# Recognition of a GLPGLI family protein by a helical minibinder

A phenylalanine on a helix, with a leucine one turn away, marked the hydrophobic part of this site on a GLPGLI family protein from Flavobacterium croceum. The binder was an 81-residue protein with four helices.

Target sequence: MLLNFFYVYSQTTRVIYKKARYNTETEADKLKNASNPVANSEMYLKLKKSFELEFNREFELLYNNTESQFKKIEVMKNDNDKELLNFEIDNEIYYKNIETKEKFYFDNSSFDGKYIVELPYDQYKWNITNESKTINGYLCYKATTTYEDIYNPITKRKLTIMKEVWFTPSIPSSFGPIGLDGLPGLVLEASINNKMYFYASKIEFDVKDAKIEKITEGKKITLKDVENMLIKIHNDRN

Starting binder: SEEEEEEEEVEEVKEYLLKKVRKVSKGEGEKEVEERLAIVEVVVELASEFSADFNLFSLFSLVGNALKKLSGISEEEFFNA

Structure prediction before any mutation:
């Protein structure tokens, strides 16, 4: 007798996110360039192009009714400009599991070694508003929260940041991009700061050939551990 | 405001990194020092404009990588100044 017929029925959804800038002029055009003597130099243009290429990378959220993974999509380097610098921005891989109450990101670039940085499962305390709009045909509602960043030993303070997202109850999910999750619906847009946001560019339901992988290779640390490591490194260097 | 606090943080971290570059560049020619300072300034501003997860550690890595590739300073020299 086959006992586990329904375990295969958990559908995996793939959401492609892109970054976009709030804009009125390109923010590079407010251009620190105007105050920098190497603005418009070959060096500046090379640096700017390197950042722009990395900014235009796409991100993938894979989820089912139990867990999610969010990461930057790998690109094939066949067309890479060998002269450009390879910047590692936004390379953290986020994971969340609603059955085990696990939430973390994997970091392989900030310190020597691989780290699994544990996050509070209920990291954000959302204020859901009555403000609404339609995104990609889905009715979405605005939610906001404030978040206290970790201590910065250079500035000697913790910055408080406001997060703003738009989520749709029409897609039952508590997941979202870059750990901005925990709402009664899929997050389709997420403001990161006053300069940029993520938005869902494509949603694929019932993806058959995707696997949600939980990264387990890495030292498990907390945000407080990250903060203490920052303080120690700063103190050792000064 | 929140926007002002974020800009202040970027400026404070930028000044810290510029100070380190001046220390590691002591004894270098004036043009080489100016180039290094410009690299730091440009990278910090670009990272603040393009990185969603802007943080101190990723910024140190970005600046160190740029200085190594464009100016020849090793990351170890930069961080140990």
């Amino acid at each position: 007798m086959l006992l586990n017929f329904f375990y295969v029925y958990s559908q995996t959804t793939r959401v492609i996110y892109k970054k976009a800038r709030y804009n009125t002029e390109t923010e590079a055009d407010k251009l620190k360039n105007a105050s920098n003597p190497v603005a418009n130099s070959e060096m500046y243009l090379k640096l700017k192009k390197s950042f722009e290429l990395e900014f235009n990378r796409e991100f993938e959220l894979l989820y089912n009714n139990t867990e999610s993974q969010f990461k930057k999509i790998e690109v094939m380097k066949n067309d890479n400009d060998k002269e450009l610098l390879n910047f590692e921005i936004d390379n953290e891989i986020y994971y969340k599991n609603i059955e085990t109450k696990e939430k973390f990101y994997f970091d392989n670039s900030s310190f020597d070694g691989k780290y699994i940085v544990e996050l509070p499962y209920d990291q954000y305390k959302w204020n859901i508003t009555n403000e609404s709009k339609t995104i990609n045909g889905y009715l979405c509602y605005k939610a906001t929260t404030t978040y206290e960043d970790i201590y910065n030993p250079i500035t000697k303070r913790k910055l408080t940041i406001m997060k703003e997202v738009w989520f749709t109850p029409s897609i039952p999910s508590s997941f979202g991009p870059i750990g901005l999750d925990g709402l009664p619906g899929l997050v389709l847009e997420a403001s990161i700061n006053n300069k940029m946001y993520f938005y869902a560019s494509k949603i694929e339901f019932d993806v058959k050939d995707a696997k949600i992988e939980k990264i387990t290779e890495g030292k498990k640390i907390t945000l407080k551990d990250v903060e203490n490591m920052l303080i120690k490194i700063h103190n050792d260097r000064n | 405001s929140e926007e002002e606090e974020e800009e202040e943080e970027v400026e404070e971290v930028k000044e810290y990194l510029l100070k380190k570059v001046r220390k590691v560049s002591k004894g270098e020619g004036e043009k080489e020092v100016e180039e290094r300072l410009a690299i730091v300034e440009v990278v910090v501003e670009l990272a603040s404009e393009f990185s969603a997860d802007f943080n101190l550690f990723s910024l140190f890595s970005l600046v160190g990588n740029a200085l190594k590739k464009l100016s020849g300073i090793s990351e170890e020299e930069f961080f140990n100044a």

All structures and outcomes described here were computed, and no affinity was measured. Each round altered the working design, the best obtained up to that point. Substituted positions always belong to the binder, and the residues they contact belong to the target.

## The first two helices

Round 1 put serine in place of Glu9 and isoleucine in place of Phe50, a pair predicted to be neutral for binding. Ser9 gave up a hydrogen bond to the target's Asn152. Ile50 kept the backbone hydrogen bond to Lys19 and still lay against Phe51 and Phe55, suggesting that an aromatic ring was dispensable. Neither substitution was kept.

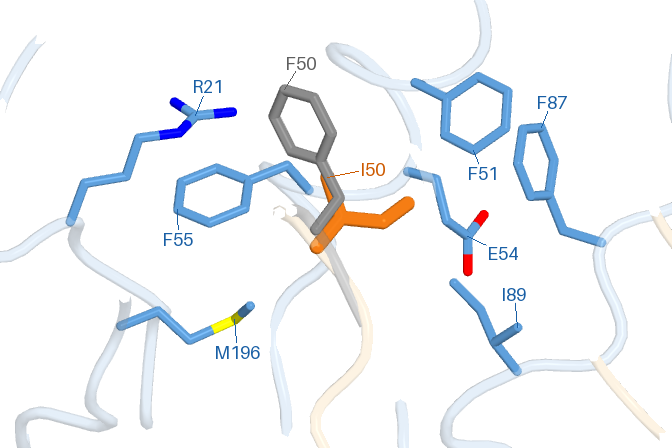
Isoleucine in place of Phe50 near target Phe51 and Phe55, with the old side chain gray, the new one orange and target residues blue. Dashes in these pictures mark polar contacts in a single prediction; the text goes by what most predictions agree on, which may be fewer bonds.

With asparagine in place of Tyr16, round 2 gave a lower predicted affinity than the working design. The tyrosine had spanned the target's Ile154, His234 and Asn238, hydrogen bonding to the last. Asparagine reached only Ile154, probably being too short to bridge these segments, and Tyr16 stayed.

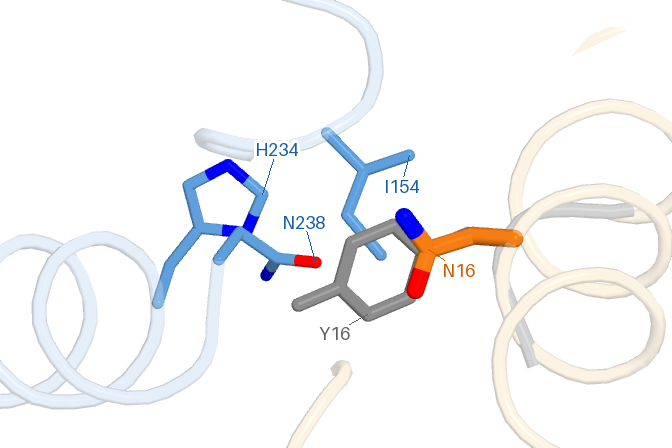
Asparagine in place of Tyr16, with target Ile154, His234 and Asn238.

When round 3 introduced tryptophan in place of Val42 and tyrosine in place of Asp53, modelled binding held steady. The indole added the target's Val38 and Met43 to valine's partners, Tyr44 and Leu47. In the loop after helix 2, Tyr53 lost a backbone hydrogen bond to Asp90 and found no lasting partner. A gain and a loss may have cancelled, and the pair was set aside.

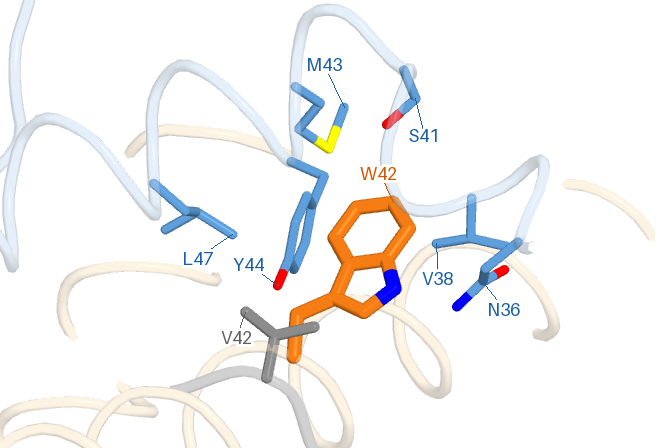
Tryptophan in place of Val42, with target Val38, Met43, Tyr44 and Leu47.

In the round 4 variant, with tryptophan in place of Glu8 and lysine in place of Glu49, computed recognition matched that of the working design. Position 8 only grazed the target's Arg157 in either form. The charge reversal at 49 removed both a salt bridge to Lys195 and a likely repulsion from Glu27, perhaps an even trade. Both glutamates stayed.

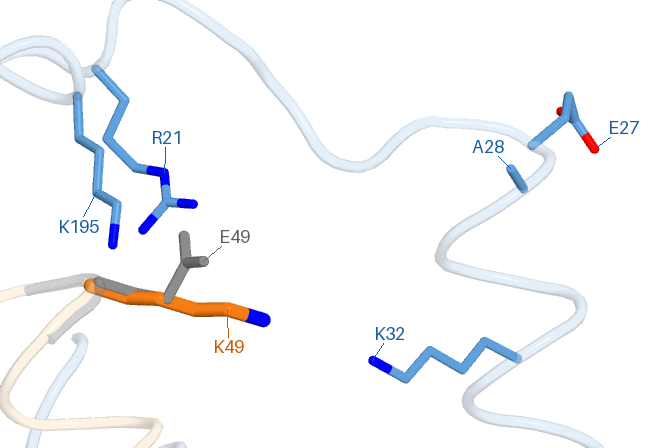
Lysine in place of Glu49, with target Arg21, Glu27 and Lys195.

Leucine in place of Glu9, in round 5, was predicted to be neutral. It exchanged the hydrogen bond to the target's Asn152 for contact with Thr155. As with serine earlier, that bond seemed expendable, though the working design kept it.

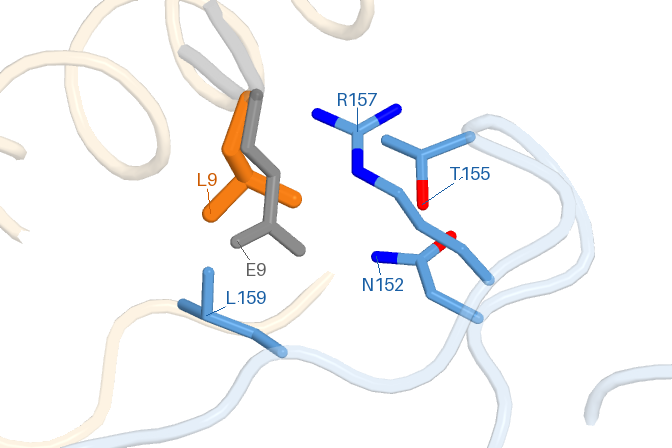
Leucine in place of Glu9, with target Asn152, Thr155, Arg157 and Leu159.

## Target loops and the hydrophobic patch

Round 6 combined glutamine in place of Glu12 with valine in place of Leu56, and the expected affinity was unchanged. Gln12 still touched the target's Thr155 but lost the salt bridge to Arg157. On helix 3, Val56 traded Pro153 and Ile154 for Asn152 and Leu230, apparently finding comparable packing. The pair was not retained.

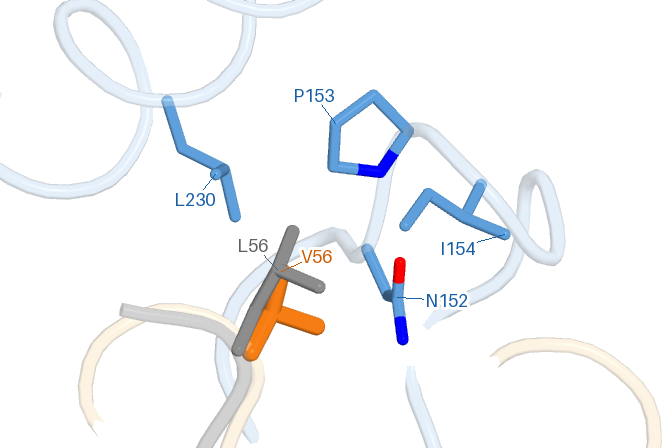
Valine in place of Leu56, with target Asn152, Pro153, Ile154 and Leu230.

When round 7 put leucine in place of Glu3, predicted binding stayed level. Either side chain rested against the target's Asn194, so charge seemed unimportant at this end of helix 1. Glu3 remained.

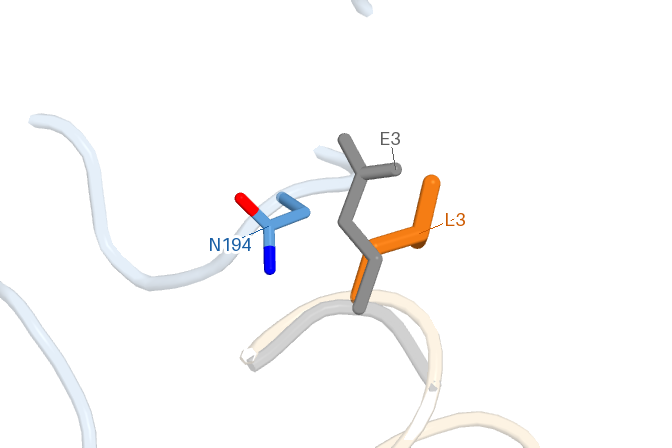
Leucine in place of Glu3, beside target Asn194.

With valine in place of Glu5 and isoleucine in place of Leu46, round 8 showed poorer modelled recognition. Val5 preserved contact with the target's Leu159. Leu46 had reached Leu47, Lys48 and Phe51, whereas isoleucine met only Phe51. Branching nearer the backbone may have spoiled the fit, although the substitutions were not tested separately. Both were dropped.

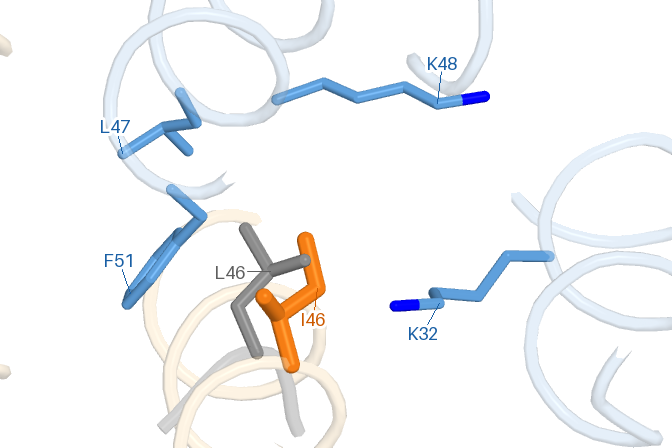
Isoleucine in place of Leu46, with target Leu47, Lys48 and Phe51.

Phenylalanine in place of the binder's Ser51, in round 9, was neutral for computed binding. Serine had touched the target's Ile89, and the ring also reached the target's Phe51 and Phe87. However, the binder's Asp53 lost its backbone bond to Asp90, possibly offsetting the added packing. Serine was kept.

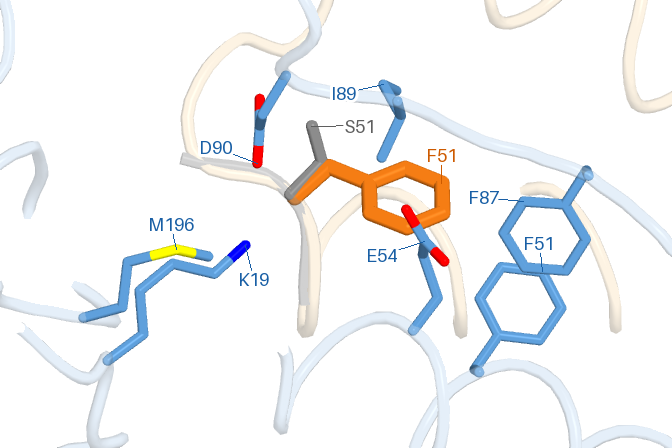
Phenylalanine in place of binder Ser51, with target Phe51, Phe87 and Ile89.

## Helix 3 and the surrounding polar contacts

Round 10 put arginine in place of Phe57, and the predicted affinity was higher. The phenylalanine had lain against the target's Ser110, Phe111, Leu230 and Ile233. Arginine kept the Leu230 contact while forming a hydrogen bond to Ser110 and a salt bridge to Asp112. Its aliphatic stem and charged tip probably suited this boundary between hydrophobic and acidic surfaces. The variant became the working design.

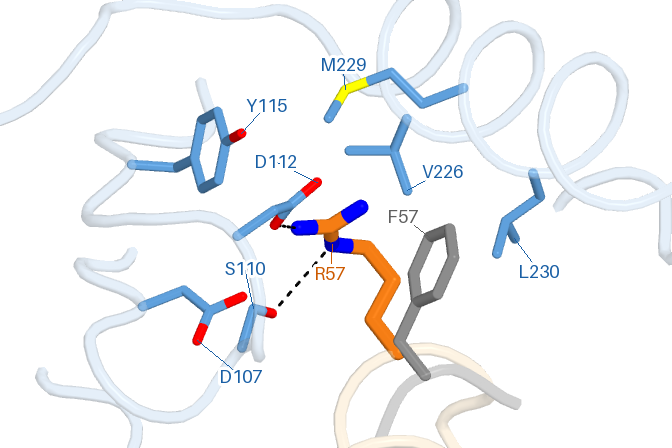
Arginine in place of Phe57, with target Asp107, Ser110, Asp112 and Leu230.

When arginine was introduced in place of Lys23 in round 11, modelled binding held steady. Lysine, on helix 1, had hydrogen bonded to the backbone of the target's Arg237. Arginine lay against that residue instead, bringing like charges together with no evident net cost. Lys23 stayed.

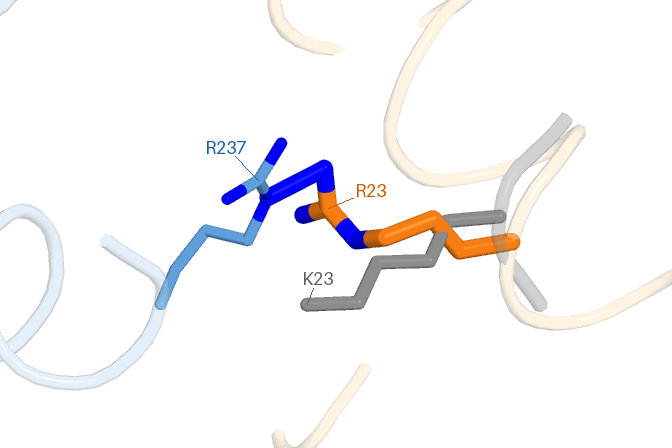
Arginine in place of Lys23, beside target Arg237.

In round 12, tyrosine in place of Ser48 and valine in place of Glu49 left predicted recognition equal to that of the working design. Hydrogen bonds from position 48 to the target's Lys195 gave way to packing. Val49 touched Glu27, shedding salt bridges to Arg21 and Lys195 along with a likely repulsion from Asp29. This mixed-charge surface again seemed tolerant, and the pair was left behind.

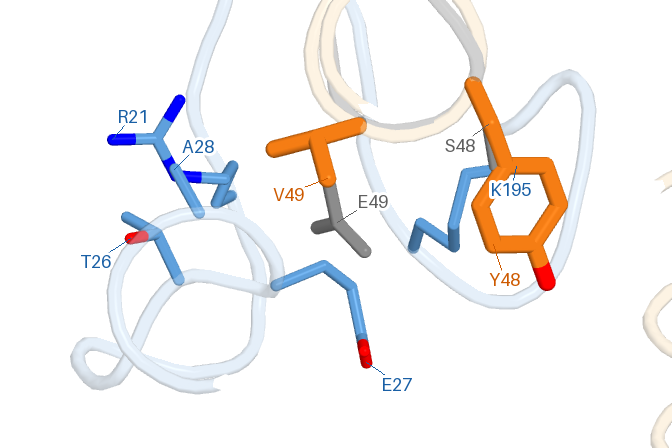
Tyrosine in place of Ser48 and valine in place of Glu49, with target Arg21, Glu27 and Lys195.

Round 13 paired phenylalanine in place of Asp53 with serine in place of Leu62, a combination computed to be neutral. Asp53 had only brushed the target's Asp90, while phenylalanine reached Ile178 and Ile192. Ser62 retained Phe87 but lost leucine's contacts with Phe51 and Ile89. Packing gained at one position may have balanced packing lost at the other, and the working design stood.

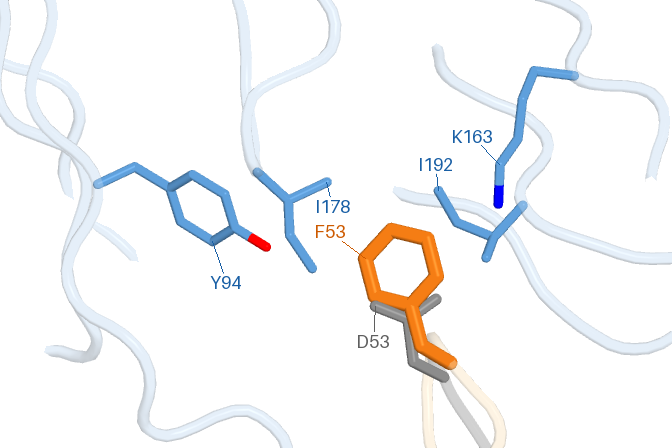
Phenylalanine in place of Asp53, with target Ile178 and Ile192.

With aspartate in place of Ser58, the round 14 variant had a lower expected affinity. Serine had hydrogen bonded to the target's Glu92. Aspartate touched Ile89 but set a negative charge beside Asp90 and Glu92, and the binder's Arg57 lost its bridge to Asp112. Repulsion was the likely cause, and serine was retained.

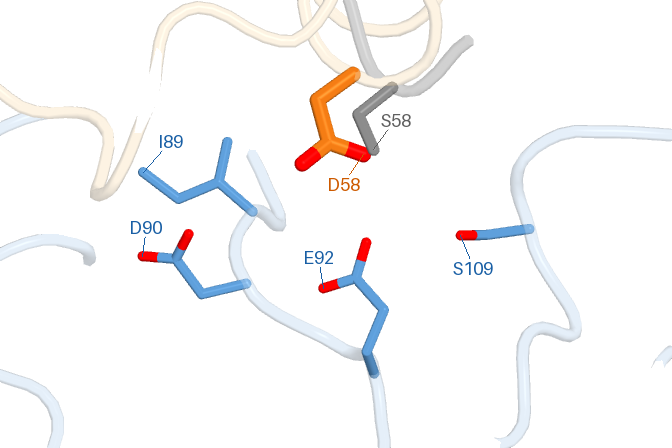
Aspartate in place of Ser58, with target Ile89, Asp90 and Glu92.

When round 15 put lysine in place of Ala52 and glutamate in place of Asn80, predicted binding declined. Alanine had nestled against the target's Ile192 and Phe198, its backbone bonded to Asp90 and Asn193. Lysine gained a salt bridge to Glu92 but lost those bonds and the Phe198 contact, perhaps through crowding. On helix 4, Glu80 lost asparagine's hydrogen bond to Arg237, so either substitution could have been responsible. Neither was adopted.

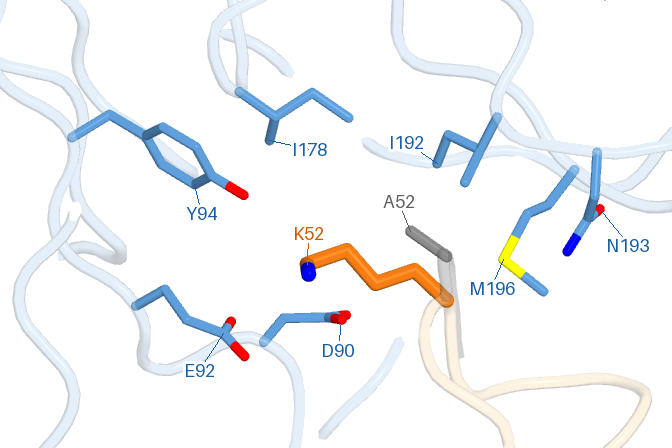
Lysine in place of Ala52, with target Asp90, Glu92, Ile192 and Asn193.

## Helix 2 and its neighbours

In round 16, serine in place of Val42 together with serine in place of Leu62 improved modelled recognition. Ser42 kept the target's Tyr44 but released Leu47, and Ser62 kept Phe87 but released Phe51 and Ile89. These losses did not themselves explain the result. Smaller side chains may have let the helices settle, since the binder's Leu46 gained contact with Tyr44, Ala47 with Phe51, and Arg57 a salt bridge to Asp107. Neither serine was tested alone, and both entered the working design.

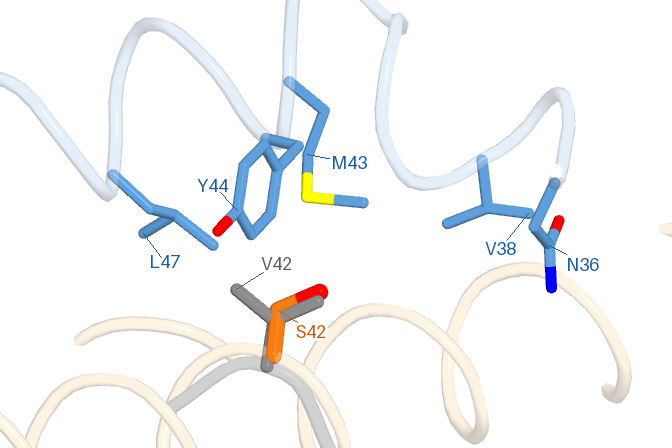
Serine in place of Val42, with target Met43, Tyr44 and Leu47.

Tyrosine in place of Leu46 with glycine in place of Ala47, in round 17, was predicted to be detrimental. Tyr46 kept the target's Lys48 and Phe51 but lost Tyr44 and Leu47, while Gly47 scarcely reached Phe51. Thinner packing and glycine's poor helix propensity were both plausible causes, and the pair was discarded.

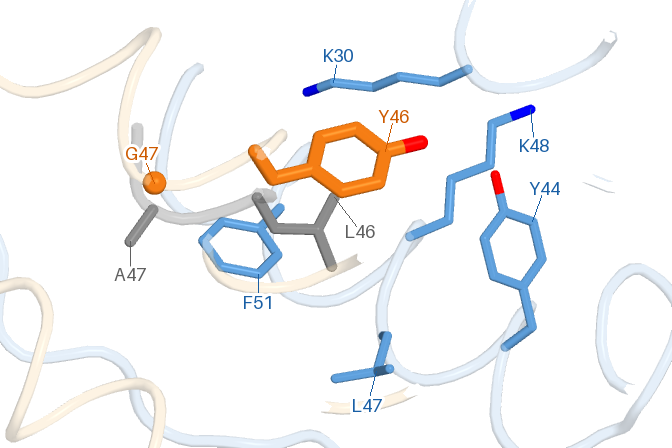
Tyrosine in place of Leu46 and glycine in place of Ala47, with target Tyr44, Leu47, Lys48 and Phe51.

Round 18 put aspartate in place of Glu12 and leucine in place of Ile39, and the computed affinity was lower. The shorter acid kept the target's Thr155 but lost the bridge to Arg157, while Leu39 added Leu47 to its contact with Met43. Glutamine had forfeited the same bridge in a neutral round, so the contacts left the decline unexplained. Neither substitution was carried forward.

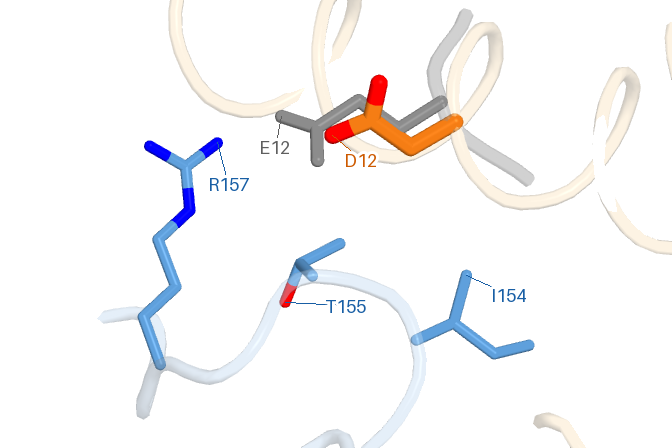
Aspartate in place of Glu12, with target Ile154, Thr155 and Arg157.

## What the target favored

The best design came from round 16 and carried Ser42, Arg57 and Ser62. Its predicted binding was far better than that of the starting binder, and its interface was modelled with confidence.

Final binder: SEEEEEEEEVEEVKEYLLKKVRKVSKGEGEKEVEERLAIVESVVELASEFSADFNLRSLFSSVGNALKKLSGISEEEFFNA

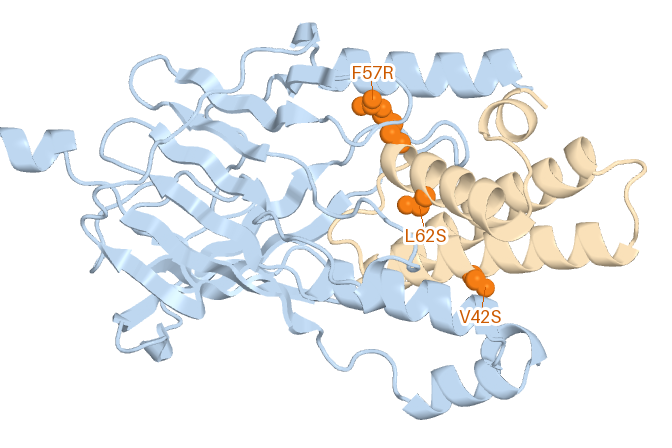
The final complex, with the target pale blue, the binder pale orange and side chains that differ from the start as orange spheres.

The predictions favored a hydrophobic face on helix 2, with the binder's Val43, Leu46, Ala47 and Phe50 gathered around the target's Phe51, and small serines at 42 and 62, supported only as a pair. At binder position 57 they favored a long, positive side chain that could cross the target's Leu230 and reach Asp107, Ser110 and Asp112. At 16 they preferred tyrosine's large ring against the target's Ile154 and His234, and at 58 an uncharged serine beside the acidic loop. Compact Ala52 appeared suited to its place against the target's Ile192 and Phe198.

The predictions argued against an acid at binder position 58 and asparagine at 16. Less certainly, because they came in pairs, they disfavored replacing Leu46, glycine at 47, lysine at 52, and aspartate at 12 with leucine at 39. Binder positions 3, 9, 23 and 49 were tolerant, and added bulk at 42, 51 or 53 brought no predicted gain in the variants tried.